A tyrosine, with its broad aromatic ring and polar tip, stands on a strand at this site on a DNA-binding response regulator of the OmpR family from Conexibacter. Our binder is a helical minibinder of 94 residues that meets this target with its second and third helices.

Target sequence: MSSRDARERLRAGGLDVVPAAYTARAGGGVVPLTPREFELLVELMRRPDEVLTREHLYERCWGQPMAPSDRAVDVYVRKLRAKLERAVPDHAFIHTHYRLGYRFSPQPTEPAQSAAREREASEAAVFRQAR

Starting binder: QESAEEKLKRILRAMERELKRFDEEFGGALTEELRRDFEEMERSFERMIELIRQNPNISSEQLESDLAMAEASYEDFMENAEEEREEAARQAEQ

Predicted structure:
Amino acid sequence: MSSRDARERLRAGGLDVVPAAYTARAGGGVVPLTPREFELLVELMRRPDEVLTREHLYERCWGQPMAPSDRAVDVYVRKLRAKLERAVPDHAFIHTHYRLGYRFSPQPTEPAQSAAREREASEAAVFRQAR
Amino acid sequence: QESAEEKLKRILRAMERELKRFDEEFGGALTEELRRDFEEMERSFERMIELIRQNPNISSEQLESDLAMAEASYEDFMENAEEEREEAARQAEQ
């Protein structure tokens, strides 16, 4: 029986991720992730809009229970978040829920929202002036 | 002319050399976290190499992705090693 992971493809907010191939792409280019960053991204994208605990993410990606003082998830999420923001600057993907964990939900960033509103207002003004 | 497999192996050997230099400089207790990081990356590189070997028609896009991941791993490892050196130096001054 083939694994469901062999054909899984995760798409959201301009990201295109294939877990079985360890590929992550955005805007036609490779997003250069380490294996651990990639595994965290996959776990987050499999449960969009859910808050996943640090303990859950650690166990899924490291294959063992998380020690209480272990900060590895926070470190790798910070690195992952920075790489996603560099690759797709008009979206925020990973949101921190203080003392709970992390949630994957692509949201337009404030500059992208402002630019879209400016384009909409400008287009409306041009339309009103058209003969 | 260097194959993708050869490049992955070269990058892995470079990280191993840096780990050995760090171990000589600071000793085993400070090296343990970096050694763990190296072993995790080694397993991932071995998986990438195996996928390349199993698929002689692997696409250039897949190879680009594999190499980008290897390069990101090298950069991350070197950054982590530098951070450990800086922390050790700060503690020695205290």
């Amino acid at each position: 029986m083939s694994s469901r992971d062999a054909r899984e493809r995760l798409r959201a907010g301009g990201l295109d991720v294939v877990p079985a191939a360890y590929t992550a792409r955005a805007g036609g280019g490779v997003v250069p992730l380490t294996p651990r960053e990639f595994e965290l991204l996959v776990e987050l994208m499999r449960r969009p809009d859910e808050v996943l605990t640090r303990e859950h993410l650690y166990e899924r990606c490291w294959g063992q229970p998380m020690a209480p003082s272990d900060r590895a998830v926070d470190v790798y999420v910070r690195k992952l978040r920075a790489k996603l923001e560099r690759a797709v600057p008009d979206h925020a993907f990973i949101h921190t829920h203080y003392r709970l964990g992390y949630r994957f939900s692509p949201q337009p960033t404030e500059p992208a929202q402002s630019a879209a509103r400016e384009r909409e207002a400008s287009e409306a003004a041009v339309f009103r002036q058209a003969r | 002319q260097e194959s993708a497999e050869e490049k992955l192996k070269r990058i892995l050997r470079a990280m191993e050399r840096e780990l050995k230099r760090f171990d000589e400089e600071f000793g085993g207790a400070l090296t343990e976290e970096l050694r763990r990081d190296f072993e995790e990356m080694e397993r991932s590189f071995e998986r990438m190499i195996e996928l390349i070997r199993q698929n002689p028609n692997i696409s250039s896009e897949q190879l680009e992705s594999d190499l980008a991941m290897a390069e990101a791993s090298y950069e991350d490892f070197m950054e982590n090693a530098e951070e450990e050196r800086e922390e050790a130096a700060r503690q020695a001054e205290q």

Every structure and outcome here is a model's prediction, and none has been checked by experiment. Each step makes one or more mutations in the running best, which at first is the starting binder.

Would S44V hurt how this binder sticks to the target?

Result: No, it is predicted to help. On helix 2, the serine rests against target P35, while valine reaches both P35 and Y22. A small, branched hydrocarbon probably suits these two rings better than a hydroxyl does. S44V is carried forward.

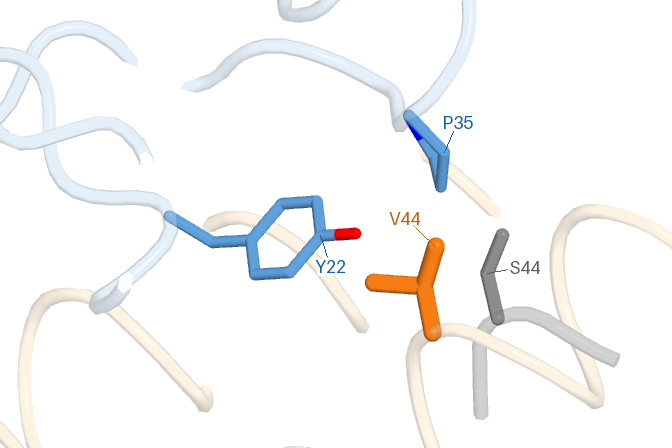
S44V beside target Y22 and P35, with the old side chain in gray, the new one in orange and the target's residues in blue. Throughout, dashed lines are the polar contacts of just the one model drawn; only those that persist from model to model count as bonds in the text.

Would the binder bind better or worse after S65D and A68R?

Result: Far worse, the model says. On helix 3, binder S65 lies against target T23, and binder A68 against target P32. With both mutated, the binder has no reliable placement. Larger, charged side chains may not fit this close approach, though we cannot separate their effects.

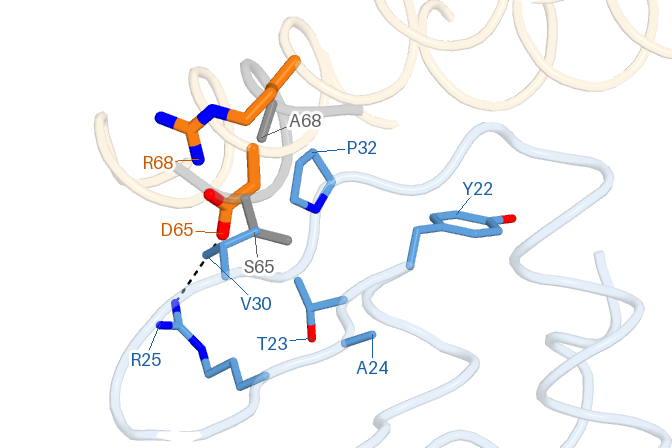
S65D and A68R with target Y22, T23, R25, V30 and P32.

Would E40F with Q91E strengthen how the binder grips the target?

Result: Yes, it strengthens predicted binding. Binder E40, on helix 2, touches target R36 but sits near the like charge of target E39. Phenylalanine removes that charge and spreads across target P35, R36 and E39, while binder V44 gains target M1. Position 91, on helix 3, has no lasting contact either way, so E40F is the likelier cause, although it is not tested alone. Both mutations join the running best.

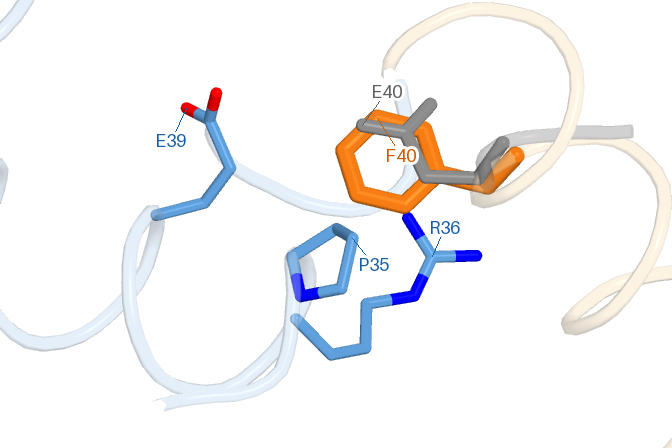
E40F with target P35, R36 and E39.

Does M48N compromise binding relative to the running best?

Result: No, the prediction roughly matches it. The methionine on helix 2 leans on target Y22, which the shorter, polar asparagine only grazes. Meanwhile, binder R47 gains a hydrogen bond to the backbone of target A20, perhaps offsetting the loss. The running best keeps M48.

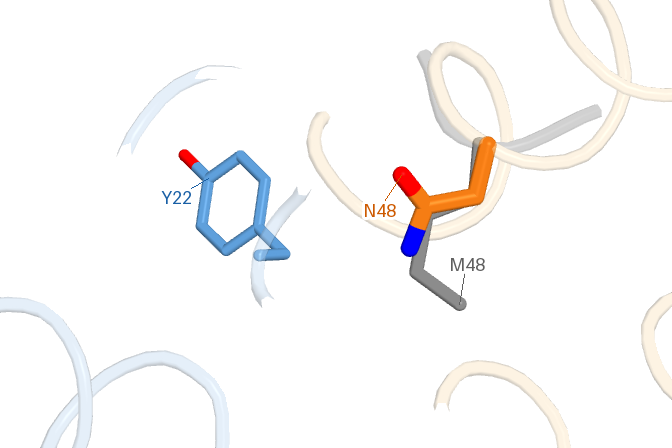
M48N beside target Y22.

Would A14E and R47G hurt the binder's hold on the target?

Result: Yes, they are predicted to hurt badly. Position 14, on helix 1, makes no stable contact before or after. Binder R47, on helix 2, lies against target Y22; with glycine there, the binder sits differently and position 47 only brushes target V30. The lost contact with the tyrosine is the natural suspect.

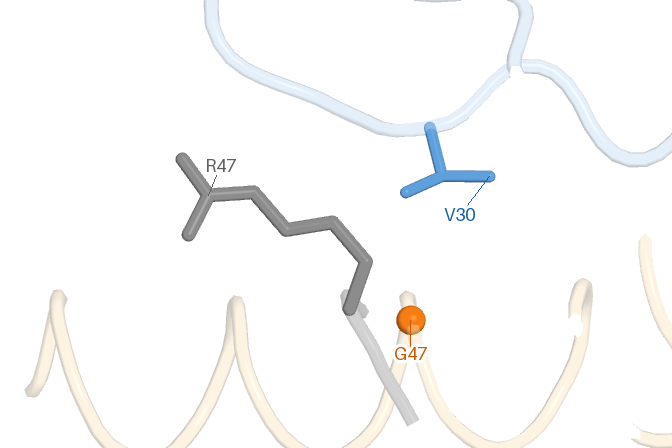
R47G near target V30, with the old binder laid onto the new pose.

Would binding be better or worse after V44I and Q62L?

Result: Worse, by the model's account. Isoleucine keeps target Y22 and P35 but loses M1, and binder R47 also comes away from target Y22. On helix 3, binder Q62 hydrogen-bonds to the backbone of target A21. Leucine's side chain cannot do that, and it merely skims target A21 and T23. Either mutation could be responsible, and neither is kept.

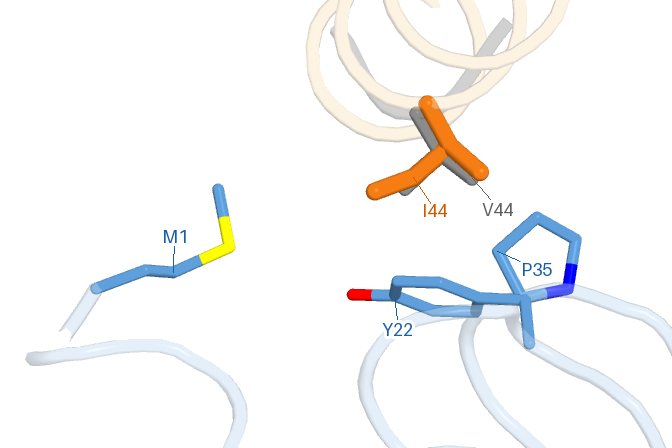
V44I with target M1, Y22 and P35.

Would R47A tighten the binder's grip?

Result: No, it greatly weakens the computed grip. The binder shifts to another pose, trading the arginine's contact with target Y22 for a glancing one between alanine and target V30. Alanine is very comfortable in a helix, so the trouble probably lies in losing a side chain long enough to lie against the ring.

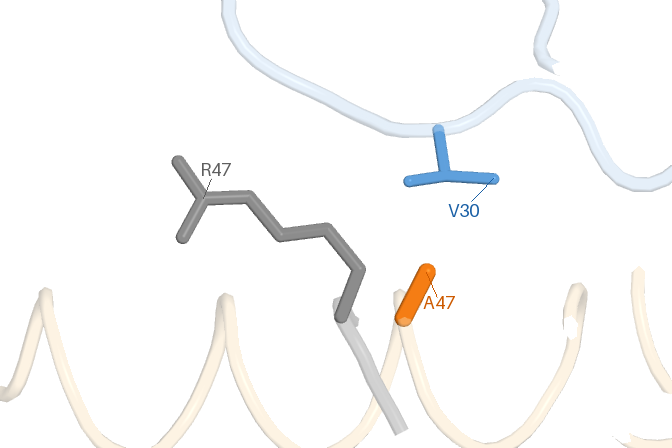
R47A near target V30, with the old binder superposed on the new pose.

Does R47G alone compromise binding relative to the running best?

Result: Yes, it severely compromises predicted binding. Again the pose changes, and position 47 leaves target Y22 for a faint touch on target V30. This mutation therefore does great harm without A14E. Glycine may also loosen the helix, but the missing arginine side chain is what it shares with alanine. R47 stays.

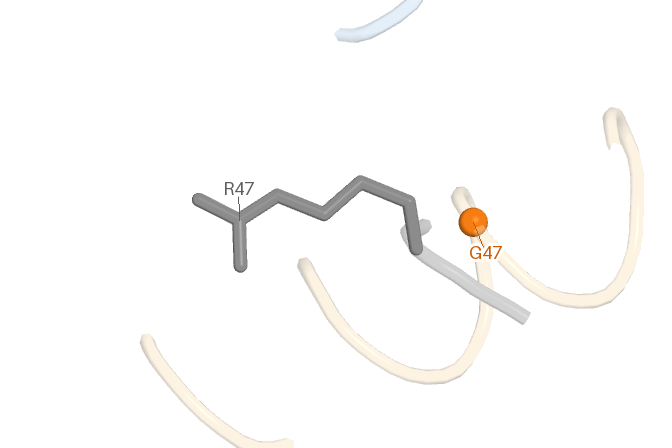
R47G with the old binder laid onto the new pose and no target residue close enough to be drawn.

Would M69Y hurt how this binder sticks?

Result: Yes, it is expected to hurt a great deal. From helix 3, binder M69 nestles among target Y22, L33, P35 and F38. With tyrosine, the model cannot place the binder with confidence. A flexible methionine can adapt to such a hydrophobic hollow, whereas a rigid ring tipped with a hydroxyl presumably cannot. M69 stays.

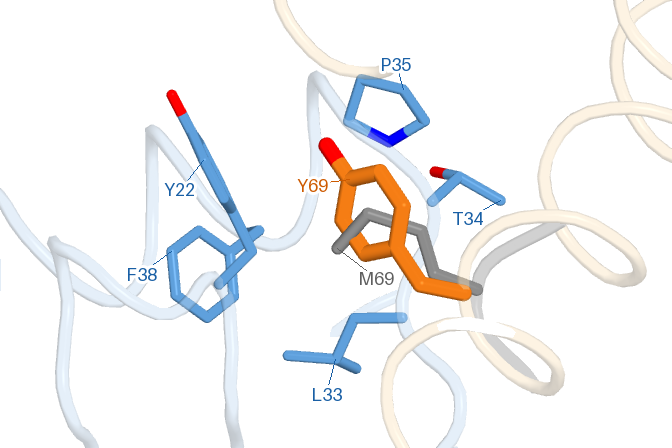
M69Y among target Y22, L33, T34, P35 and F38.

Would the binder do better or worse with S73I?

Result: Much worse, according to the prediction. The serine on helix 3 hardly reaches target T34 and P35. Isoleucine presses on both, and binder A72 gains target L33 and T34. But over on helix 2, binder F40 loses target E39, binder M41 loses target P35, and binder V44 loses target M1. Extra bulk under one helix may lever its neighbour away, so a local gain can cost the interface as a whole.

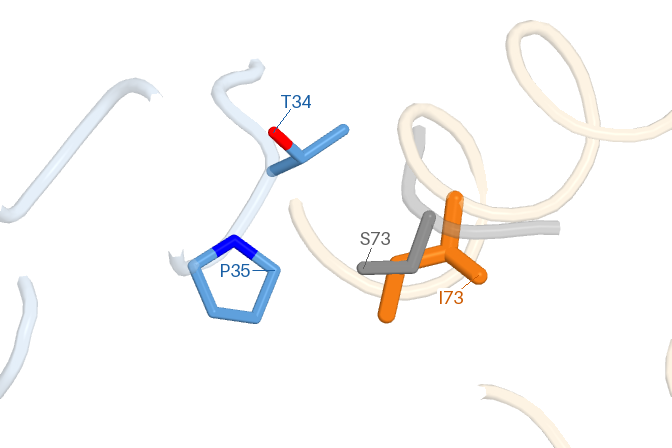
S73I beside target T34 and P35.

Would A68V strengthen the grip on the target?

Result: No, modelled binding stays roughly where it was. Valine keeps the alanine's contact with target P32 and adds target V30. That same target valine gains binder S65 and loses binder E64, so the packing seems mostly to be redistributed. The running best keeps A68.

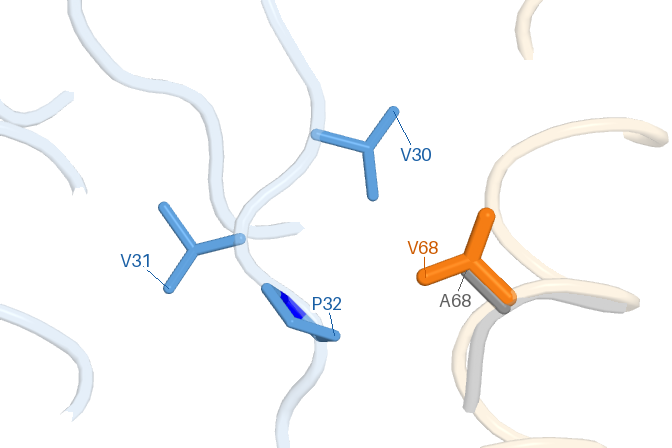
A68V with target V30, V31 and P32.

Do F40D and L51I compromise binding relative to the running best?

Result: Yes, the prediction is that they do. Aspartate forms a salt bridge with target R36 but gives up the phenylalanine's broad cover of target P35, R36 and E39. Further along helix 2, position 51 loses its light touch on target A20. Binder E64 gains a salt bridge with target R25 and binder A72 meets target L33, yet binder V44 loses target M1 and Y22. The new charge pairs seem not to repay the lost packing, though the blame cannot be assigned to one mutation. Both are dropped.

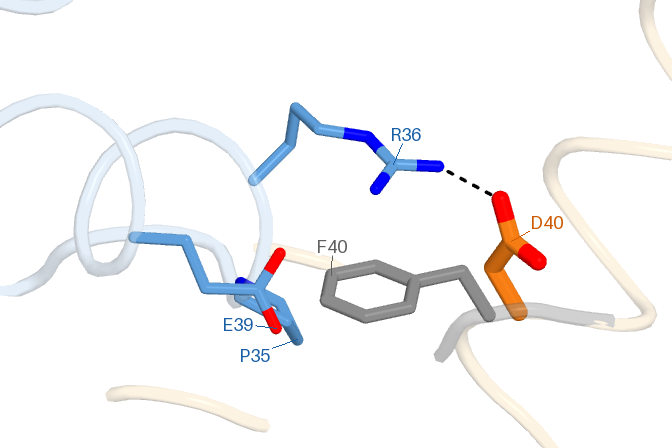
F40D with target P35, R36 and E39.

Would R43M hurt the binder's attachment?

Result: No, the model suggests no real effect. The arginine on helix 2 just grazes target M1, and methionine settles against it more fully. That residue lies in a loop at the very start of the target chain, where a closer contact may be worth little. R43 is retained.

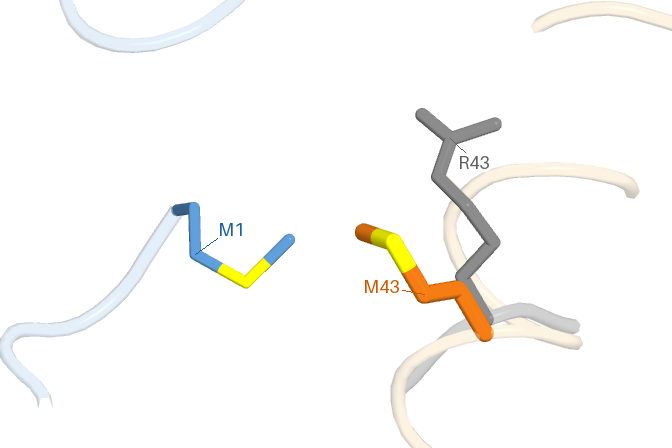
R43M beside target M1.

Would the binder bind better or worse after R47P and M69Y?

Result: Far worse, as modelled. Binder R47 and M69 both rest on target Y22, with M69 also meeting target L33, P35 and F38. Once they are replaced, no dependable pose emerges. Proline is likely to disturb helix 2, but M69Y alone already has this effect, so we cannot tell what the proline adds.

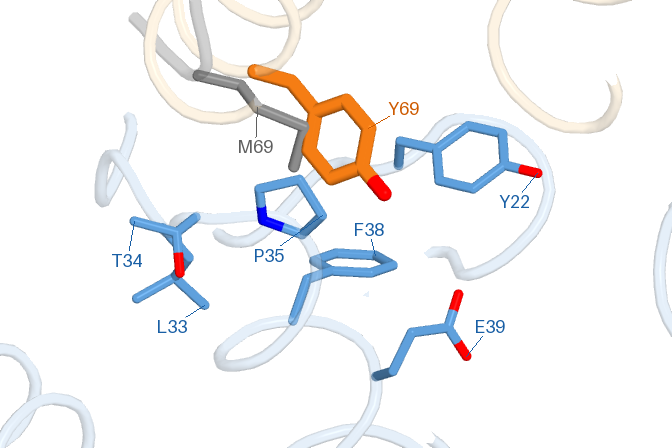
M69Y with target Y22, L33, P35, F38 and E39.

Would D37R strengthen the binder's hold?

Result: No, it weakens the predicted hold. Binder D37, on helix 2, makes a salt bridge with target R36 and a hydrogen bond to target Y76. Arginine loses both and scarcely reaches Y76. It also brings a positive charge toward a positive target residue, which probably adds to the cost. D37 stays.

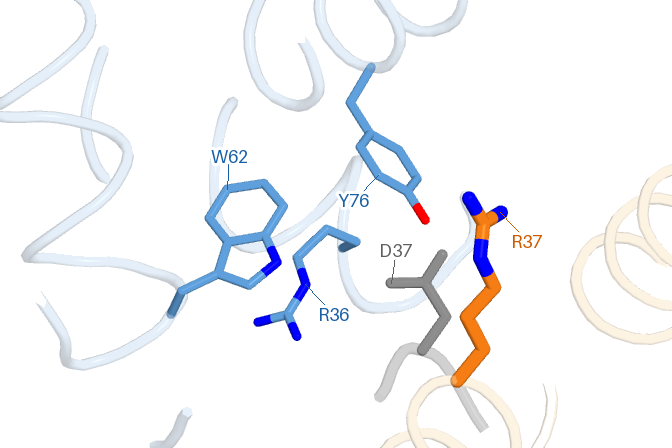
D37R with target R36, W62 and Y76.

Does S73A compromise binding compared with the running best?

Result: No, the two are computed to be about equal. Alanine turns the serine's slight touch on target P35 into a fuller contact. Binder A72 gains target T34 and binder D76 hydrogen-bonds to target Y76, while binder V44 loses target M1. Since alanine and isoleucine are both nonpolar, size is the likely constraint at position 73. The running best keeps its serine.

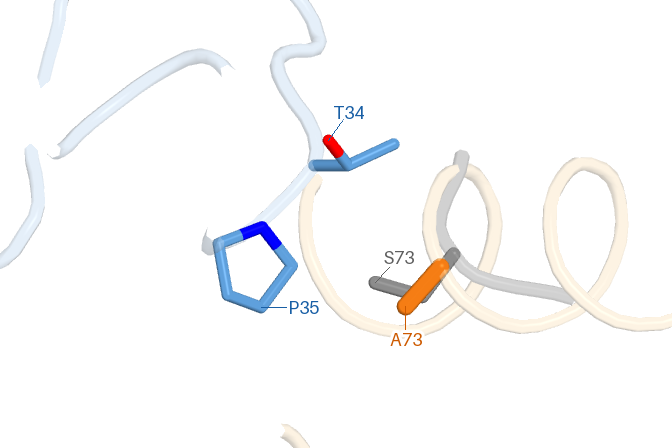
S73A beside target T34 and P35.

Would R43A and M69R hurt how this binder sticks to the target?

Result: Yes, a large loss is predicted. Binder R43 has only a marginal contact with target M1 to give up, whereas binder M69 occupies the hydrophobic hollow. The variant has no trustworthy pose from which to read new contacts. Putting a charge into that hollow is the more plausible cause, though M69R is not tested alone.

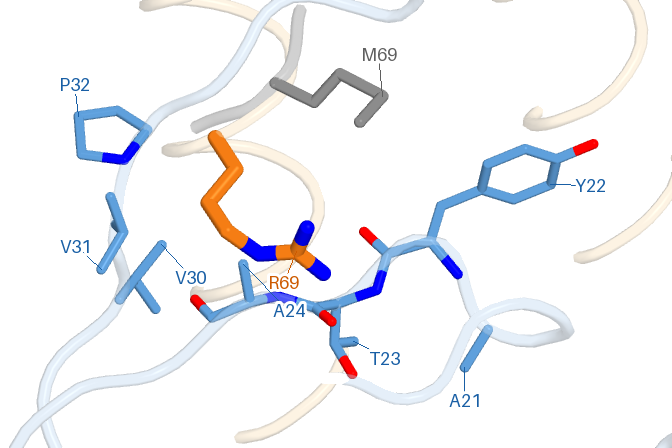
M69R near target Y22, T23, V30 and P32, with the variant laid onto the earlier design's pose.

Would binding be better or worse after E33R?

Result: Neither, it is expected to be similar. Position 33, on helix 2, makes no persistent contact with the target as either glutamate or arginine, which probably explains why reversing its charge matters so little. Binder V44 loses target M1 at no evident cost. The mutation is not kept.

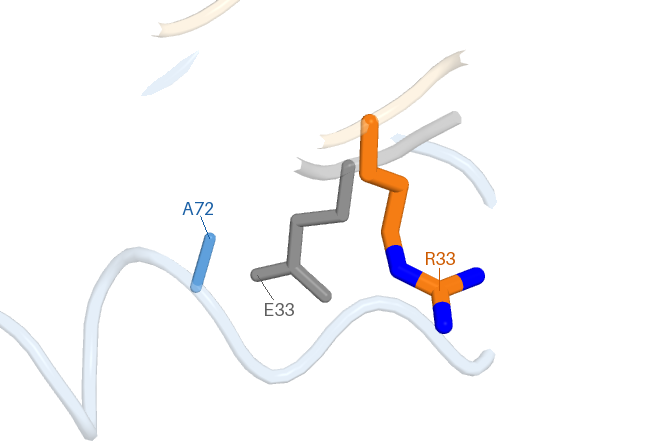
E33R with the target's A72.

The best design overall carries S44V, E40F and Q91E. It is predicted to bind far better than the starting binder, with a confidently modelled interface.

Final binder: QESAEEKLKRILRAMERELKRFDEEFGGALTEELRRDFEFMERVFERMIELIRQNPNISSEQLESDLAMAEASYEDFMENAEEEREEAAREAEQ

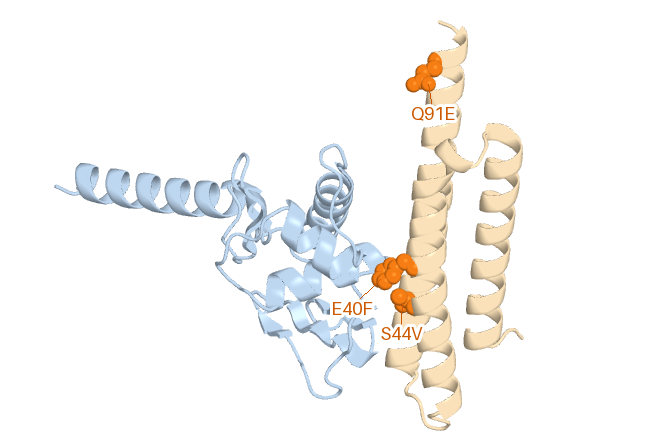
The whole final complex, with the target in pale blue, the binder in pale orange and the side chains that differ from the start as orange spheres.

What, then, does this target want from a binder? The predictions favor well-fitted packing around target Y22 and P35. On the binder, that means a flexible methionine at 69, a long arginine at 47 against the tyrosine, and a compact valine at 44 touching both rings. They probably also favor an aromatic side chain over an acidic one at 40, although that evidence comes from paired mutations.

Around this core, they favor matched polar partners: an acid at binder 37 for target R36 and Y76, and possibly a hydrogen-bonding glutamine at binder 62 for the backbone of target A21. Binder D76 and N80 engage target K79 in the final model, but no step tests them. Binder positions 68 and 73 seem suited to small, uncharged residues, with alanine or valine tolerated at 68 and serine or alanine at 73, while 33, 43 and 48 show some latitude.

The changes to avoid in the binder, as the predictions have it, are cutting back R47, putting tyrosine or probably a charge at 69, adding bulk at 73, reversing the charge at 37, and introducing charges at 65 and 68 together.